# Nanobody substitutions against an ArsR family regulator

The target was an ArsR family transcriptional regulator from Gammaproteobacteria.

Target sequence: MVATTHSLTDETNSVNREAVIQLLKAMANEHRLSILCSLRDGEVAVSELSRTLPLSQSALSQHLAWLRGQKLVTTRRQAQCIYYRLCDDKVSRIIQLLNQLYCEPEHGDASA

Starting nanobody, numbered sequentially: QVQLVESGGGLVQAGGSLRLSCAASGFTSIFAVTHWYRQAPGKEREWVAAIDLFTGSTHYADSVKGRFTISRDNAKNTVYLQMNSLKPEDTAVYYCNVIRLGVRPGEGTYWGQGTQVTVSS

Structure prediction before any mutation:
């Protein structure tokens, strides 16, 4: 049991390390970071992402396909619309932390 | 309180240039996109250009490509629209629109009051 526990812990640590690296690689792109930030508060239609973000349709599609392949986002079809959402809250929690560290003087001071 | 103030509009001859400014106050988030829209009398509001304040990435409507350039100065919290080779068809009220990414609908979306651009032939 102890040796088995060590083996399971080592396997779990390796799987967790790979997952962390994959997440960081997905977020280590300016455009993907903006896409992920757009999704942190819920689903967004592809049409709204295209309208909001200054990316060509092909560039947006490539990044979204990459994020789907990494299982960081998922889709829902309703009628002729495709909606994107984050697969879980890990990305949104990281984005929230980045906002707190770099972006939010409003967090402590909203005057400009 | 977030405020957006457009400036730089005016009357200009066809072929001339203007630079519009959108100065933001009460807002410093880097996860935002600034859009320019315009609306001519009797027409629907038309999207013109956008810039991602984080990435610097830009996108333009086909009608203005090669003539207009959107840029940012994050230190001054200001976005610019350089409009060259102006045509009478560019006559409109120009609006600055800032959208903060990943906030609830109805939050983090801000509009300026608009600035008039008139291009005479």
């Amino acid at each position: 049991m102890v040796a088995t526990t060590h083996s399971l812990t080592d396997e779990t640590n390796s799987v967790n390390r790979e997952a962390v690296i994959q997440l960081l690689k997905a977020m280590a792109n300016e455009h993907r970071l903006s896409i992920l930030c757009s999704l942190r508060d819920g689903e967004v239609a592809v049409s709204e992402l295209s309208r909001t973000l200054p990316l060509s349709q092909s560039a947006l599609s490539q990044h979204l396909a990459w994020l789907r392949g990494q299982k960081l986002v998922t889709t829902r079809r309703q009628a002729q619309c495709i909606y994107y959402r984050l697969c879980d809250d890990k990305v949104s929690r990281i984005i929230q932390l980045l906002n707190q560290l770099y972006c939010e003087p409003e967090h402590g001071d909203a005057s400009a | 309180q977030v405020q957006l103030v457009e400036s730089g509009g005016g009357l200009v001859q066809a072929g001339g240039s203007l630079r519009l400014s959108c100065a933001a106050s009460g807002f410093t988030s880097i996860f935002a996109v600034t859009h320019w829209y315009r609306q001519a009398p009797g027409k629907e509001r038309e999207w013109v250009a956008a810039i991602d304040l984080f990435t610097g990435s830009t996108h333009y409507a086909d009608s203005v490509k090669g003539r207009f350039t959107i840029s940012r100065d994050n230190a001054k919290n200001t976005v610019y629209l350089q409009m060259n080779s102006l045509k009478p068809e560019d006559t409109a009220v120009y609006y600055c629109n800032v959208i903060r990414l990943g906030v609830r609908p109805g939050e983090g979306t801000y509009w300026g009051q608009g600035t008039q651009v008139t291009v005479s032939s």

All structures, and every verdict on whether a substitution helped, hurt or left binding unchanged, came from computation rather than measurement.

## G102→N

Substituting G102→N in CDR3 lowered predicted affinity sharply. The glycine's backbone had hydrogen-bonded to the target's R40 and to the backbone of its C37, whereas the variant could not be placed reliably. The loop may have needed glycine's small size or conformational freedom.

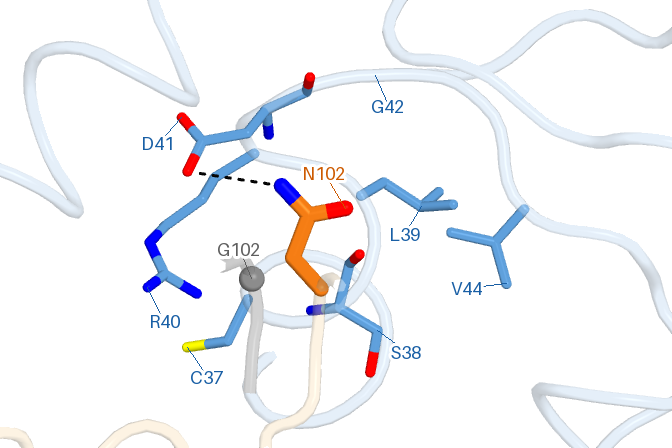
G102→N near target residues C37, S38, R40 and D41, with the old side chain gray, the new one orange and the target blue. Dashes in these pictures mark polar contacts in a single prediction; the text counts only contacts that most of the models share.

## I30→D

The I30→D design underperformed badly in silico. In CDR1, isoleucine had rested against the target's C103; with aspartate, no dependable complex emerged. A charged carboxylate probably made a poor replacement in this nonpolar contact.

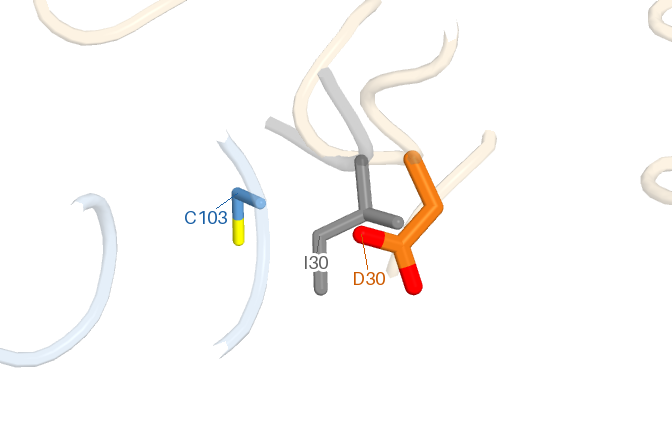
I30→D beside target C103, overlaid on the earlier design's pose.

## H59→I

With H59→I in CDR2, predicted affinity was higher, and this design became the current lead. Both side chains touched the target's P54, but isoleucine's hydrocarbon surface may have suited the proline ring better than a polar imidazole did. Nearby, the binder's F54 gained contact with target E30, and its T55 with target H31.

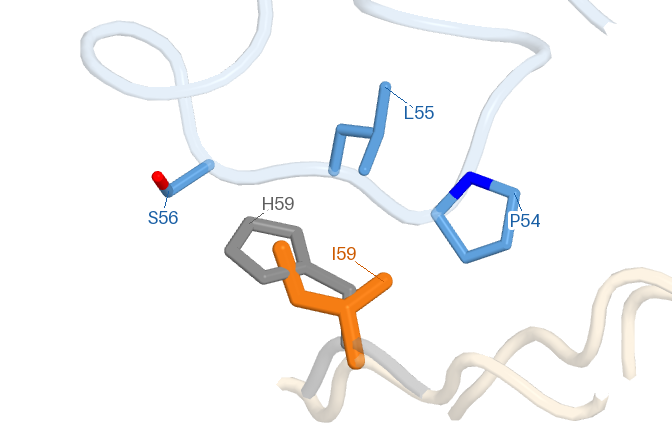
H59→I beside target P54, L55 and S56.

## F31→Y/I59→L

Together, F31→Y/I59→L fell far below the current lead in silico. F31 in CDR1 had lain against the target's C37 and N99, and I59 against its P54. The variant had no trustworthy pose, so the added hydroxyl and the shifted branch point remained equally possible causes.

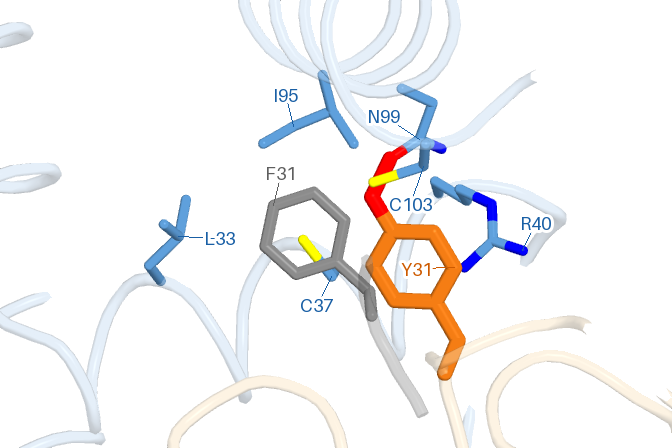
F31→Y among target residues including L33, C37, I95 and N99.

## A50→N

Predicted affinity was lower for A50→N. This CDR2 alanine had only grazed the target's P54, and asparagine made fuller contact. The binder's I59 also reached target L55, but its S57 exchanged a hydrogen bond to the P54 backbone for simple packing. The added contacts apparently did not repay that loss.

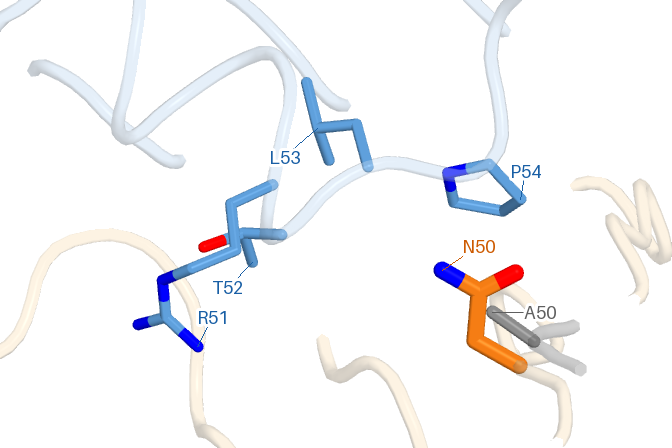
A50→N near target R51, T52, L53 and P54.

## F54→L

The CDR2 substitution F54→L underperformed in silico. Phenylalanine had spanned the target's E30 and L33, while leucine retained only L33, suggesting that the broad ring covered this helical surface better. The binder also lost contacts from I30 to target Y102 and from T55 to target H31. A new hydrogen bond from its T28 to the target's C103 backbone, and contact between its F31 and target L98, did not compensate.

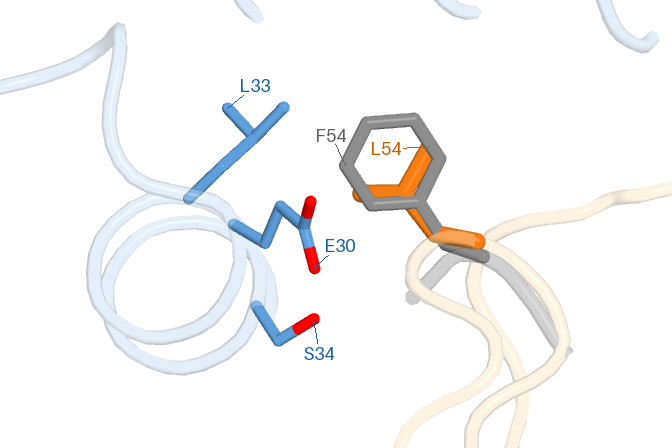
F54→L beside target E30, L33 and S34.

## G26→R/R100→K

The pair G26→R/R100→K outperformed the current lead in silico and replaced it. In CDR1, G26 had made no lasting contact, and arginine merely brushed the target's H107. In CDR3, R100 had formed a salt bridge with target E106 in the starting design but no longer held it, and lysine found no stable partner either. These contacts did not explain the gain, and neither substitution could be credited alone.

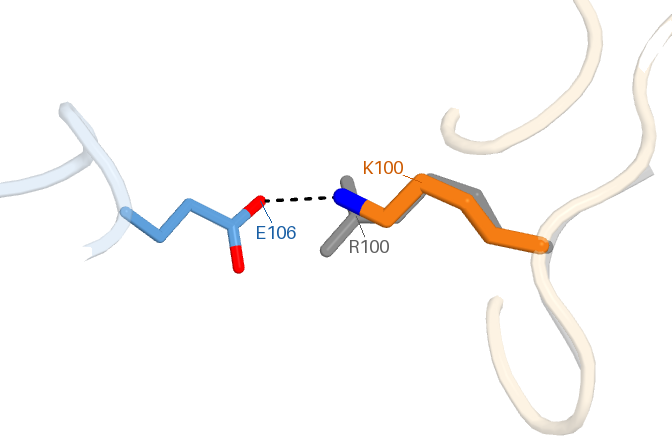
R100→K with target E106.

## F54→Y

Predicted affinity dropped steeply with F54→Y. The phenyl ring had covered the target's E30 and L33, yet adding a hydroxyl left the complex without a reliable model. The site may have lacked room or a hydrogen-bonding partner for that group.

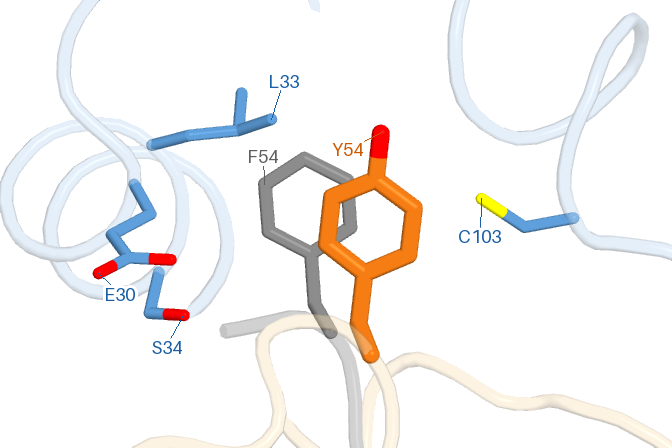
F54→Y with target E30, L33, S34 and C103.

## I59→W/G102→D

The I59→W/G102→D design fared far worse in silico and yielded no convincing pose. I59 had met the target's P54, while G102 by now only skimmed its C37, S38, R40 and D41. Replacing the glycine again was a plausible cause, although the bulky tryptophan could also have contributed.

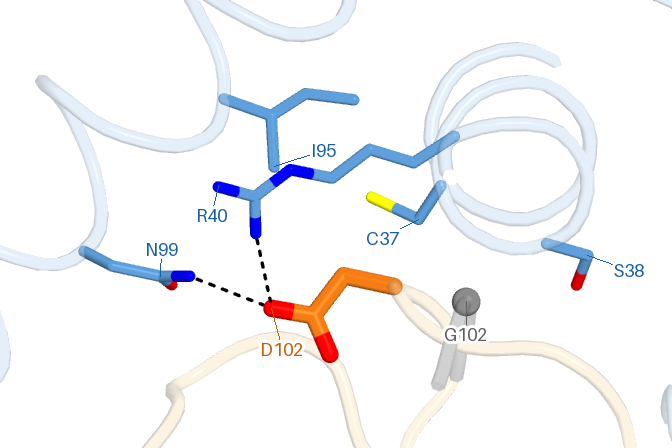
G102→D near target C37, S38, R40, I95 and N99.

## A50→Y/I51→T

Combining A50→Y/I51→T gave much lower predicted affinity. Both original CDR2 residues had sat at the fringe of the target's P54, and the variant's placement was uncertain. Tyrosine may have crowded that proline, or threonine may have weakened the nanobody's own packing.

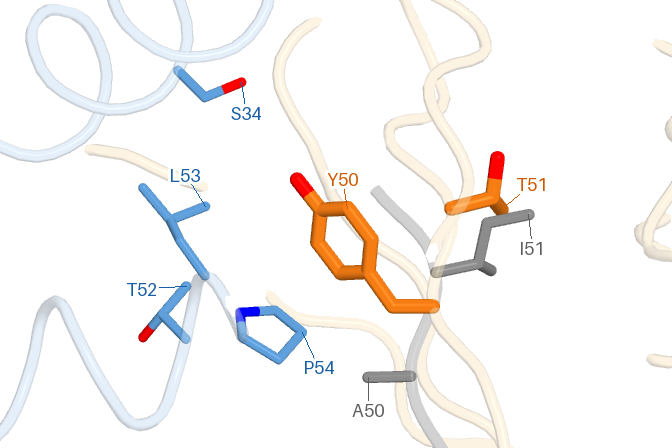
A50→Y/I51→T near target S34, T52, L53 and P54.

## T55→S

The T55→S design outperformed the current lead in silico and was carried forward. This CDR2 threonine had touched the target's E30 and H31, whereas serine touched only E30. Removing the methyl group may have eased the loop's fit against the helix, but the contacts alone did not account for the improvement.

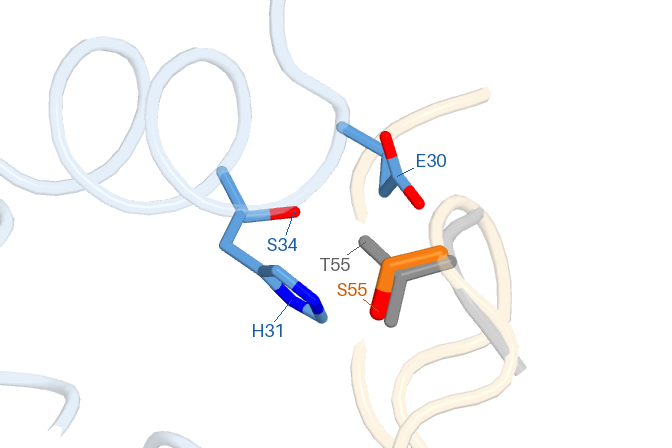
T55→S beside target E30, H31 and S34.

## G102→L/R104→K

For G102→L/R104→K, predicted affinity was far lower, and no binding mode could be assigned with confidence. In CDR3, G102 had lightly touched the target's C37, S38, R40 and D41, and R104 had just reached D41. Lysine preserved the charge, making the loss of glycine the likelier, though unisolated, cause.

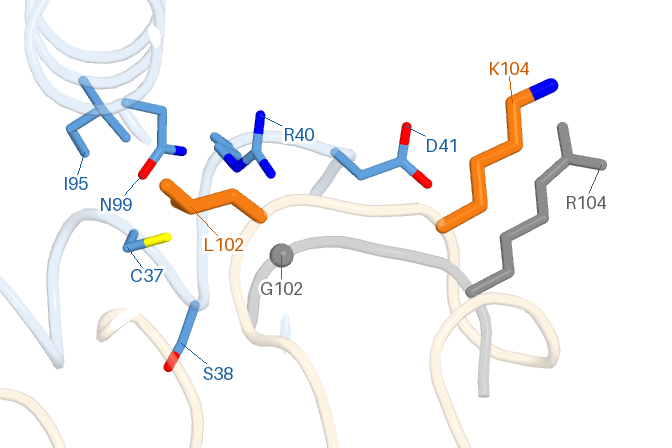
G102→L/R104→K near target C37, S38, R40 and D41, overlaid on the earlier design's pose.

## F54→L alongside R26, S55 and K100

Introduced into the updated lead, F54→L underperformed by a wide margin in silico. Leucine again kept the target's L33 and gave up E30. The binder's I30 lost both its contact with target Y102 and its backbone hydrogen bond to target N99. Since I30 was disturbed in both backgrounds, the CDR2 ring may have helped hold CDR1 in position.

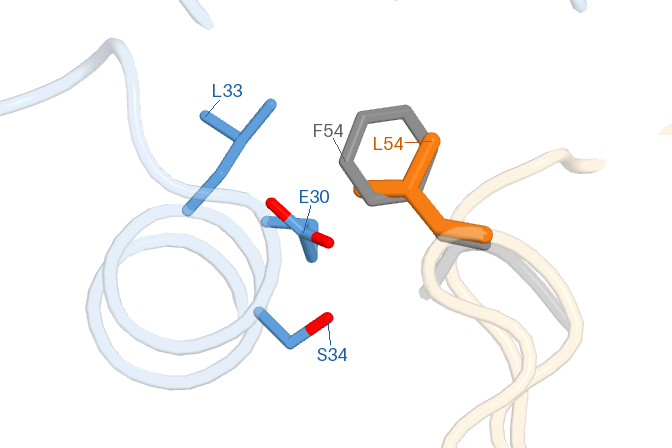
F54→L with target E30, L33 and S34.

## G102→H

A large fall in predicted affinity followed G102→H. Where glycine had made only glancing contacts, histidine lay against the target's C37 and N99, but the binder's I30 lost its backbone hydrogen bond to N99. As with the other replacements at this position, a side chain seemed hard to accommodate, even when it made contacts of its own.

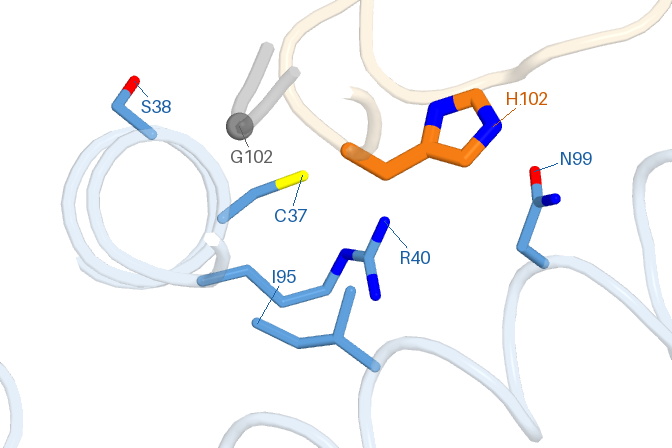
G102→H among target C37, S38, R40, I95 and N99.

## F31→L/L101→W

In silico, F31→L/L101→W greatly underperformed the current lead. F31 had engaged the target's L33, C37, I95 and N99, and L101 in CDR3 its S34, C37 and L53. No credible complex remained. Both replacements were hydrophobic, so a mismatch of size or shape at either site was a reasonable inference.

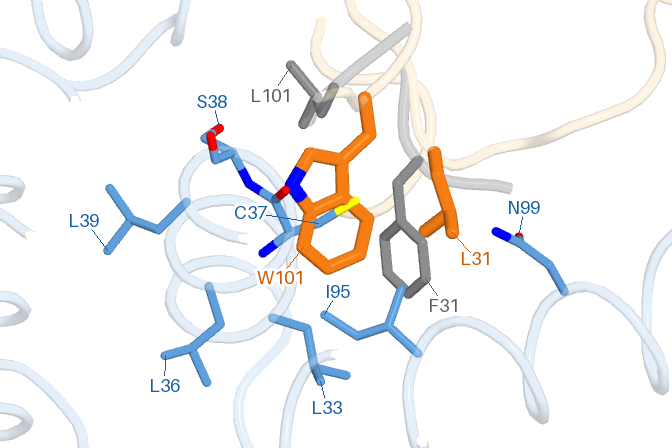
F31→L/L101→W near target L33, C37, I95 and N99, overlaid on the earlier design's pose.

## T28→M/L101→E

Predicted affinity was much lower with T28→M/L101→E, and the pose was unresolved. T28 in CDR1 had made only marginal contact with the target's N99 and C103, whereas L101 had nestled against its S34, C37 and L53. Glutamate, like tryptophan, probably fitted leucine's site poorly, but neither was tested alone.

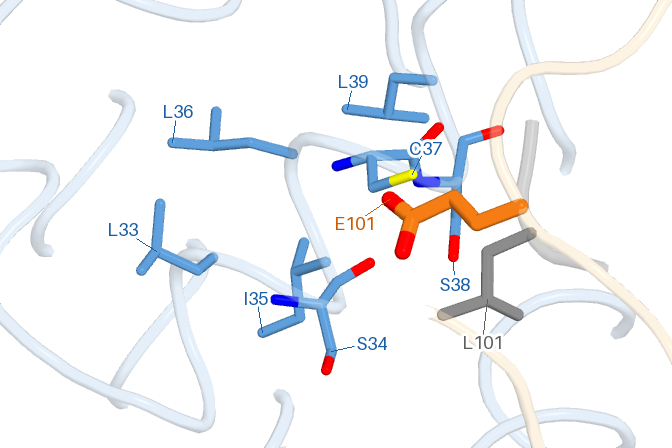
L101→E near target L33, S34, C37 and S38, overlaid on the earlier design's pose.

## The resulting design

The best design carried G26→R/T55→S/H59→I/R100→K, and its predicted affinity was far higher than that of the starting nanobody. In its confidently modelled interface, R26 formed a salt bridge with the target's E106.

Final sequence: QVQLVESGGGLVQAGGSLRLSCAASRFTSIFAVTHWYRQAPGKEREWVAAIDLFSGSTIYADSVKGRFTISRDNAKNTVYLQMNSLKPEDTAVYYCNVIKLGVRPGEGTYWGQGTQVTVSS

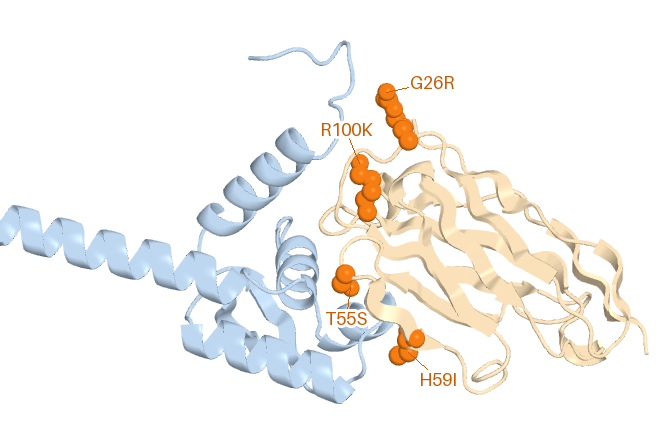
The final complex, with the target pale blue, the binder pale orange and the side chains that differ from the start as orange spheres.

## What the predictions favored

Against the target's helices, the predictions favored closely fitting hydrophobic side chains on the binder: I30 against Y102 and C103, F31 against L33, C37, I95 and N99, and F54 against E30 and L33. The binder's L101 bridged target S34, C37 and L53. Evidence for keeping F31 and L101 came only from paired substitutions.

Around the target's T52 and P54, the favored surface was largely aliphatic, formed by the binder's V33, I59 and I99 with a small A50. Hydrogen bonds framed these patches: from the binder's S29 and I30 backbone to target N99, its H35 to the target's T52 backbone, its D52 to target S34, and its S57 to the target's P54 backbone. Serine was preferred to threonine at binder position 55, and R26 with K100 was favored as a pair.

The predictions argued against aspartate at binder position 30, larger residues at 50, leucine or tyrosine at 54, and every tested replacement of G102. Extra contacts were not expected to help where they cost an existing hydrogen bond.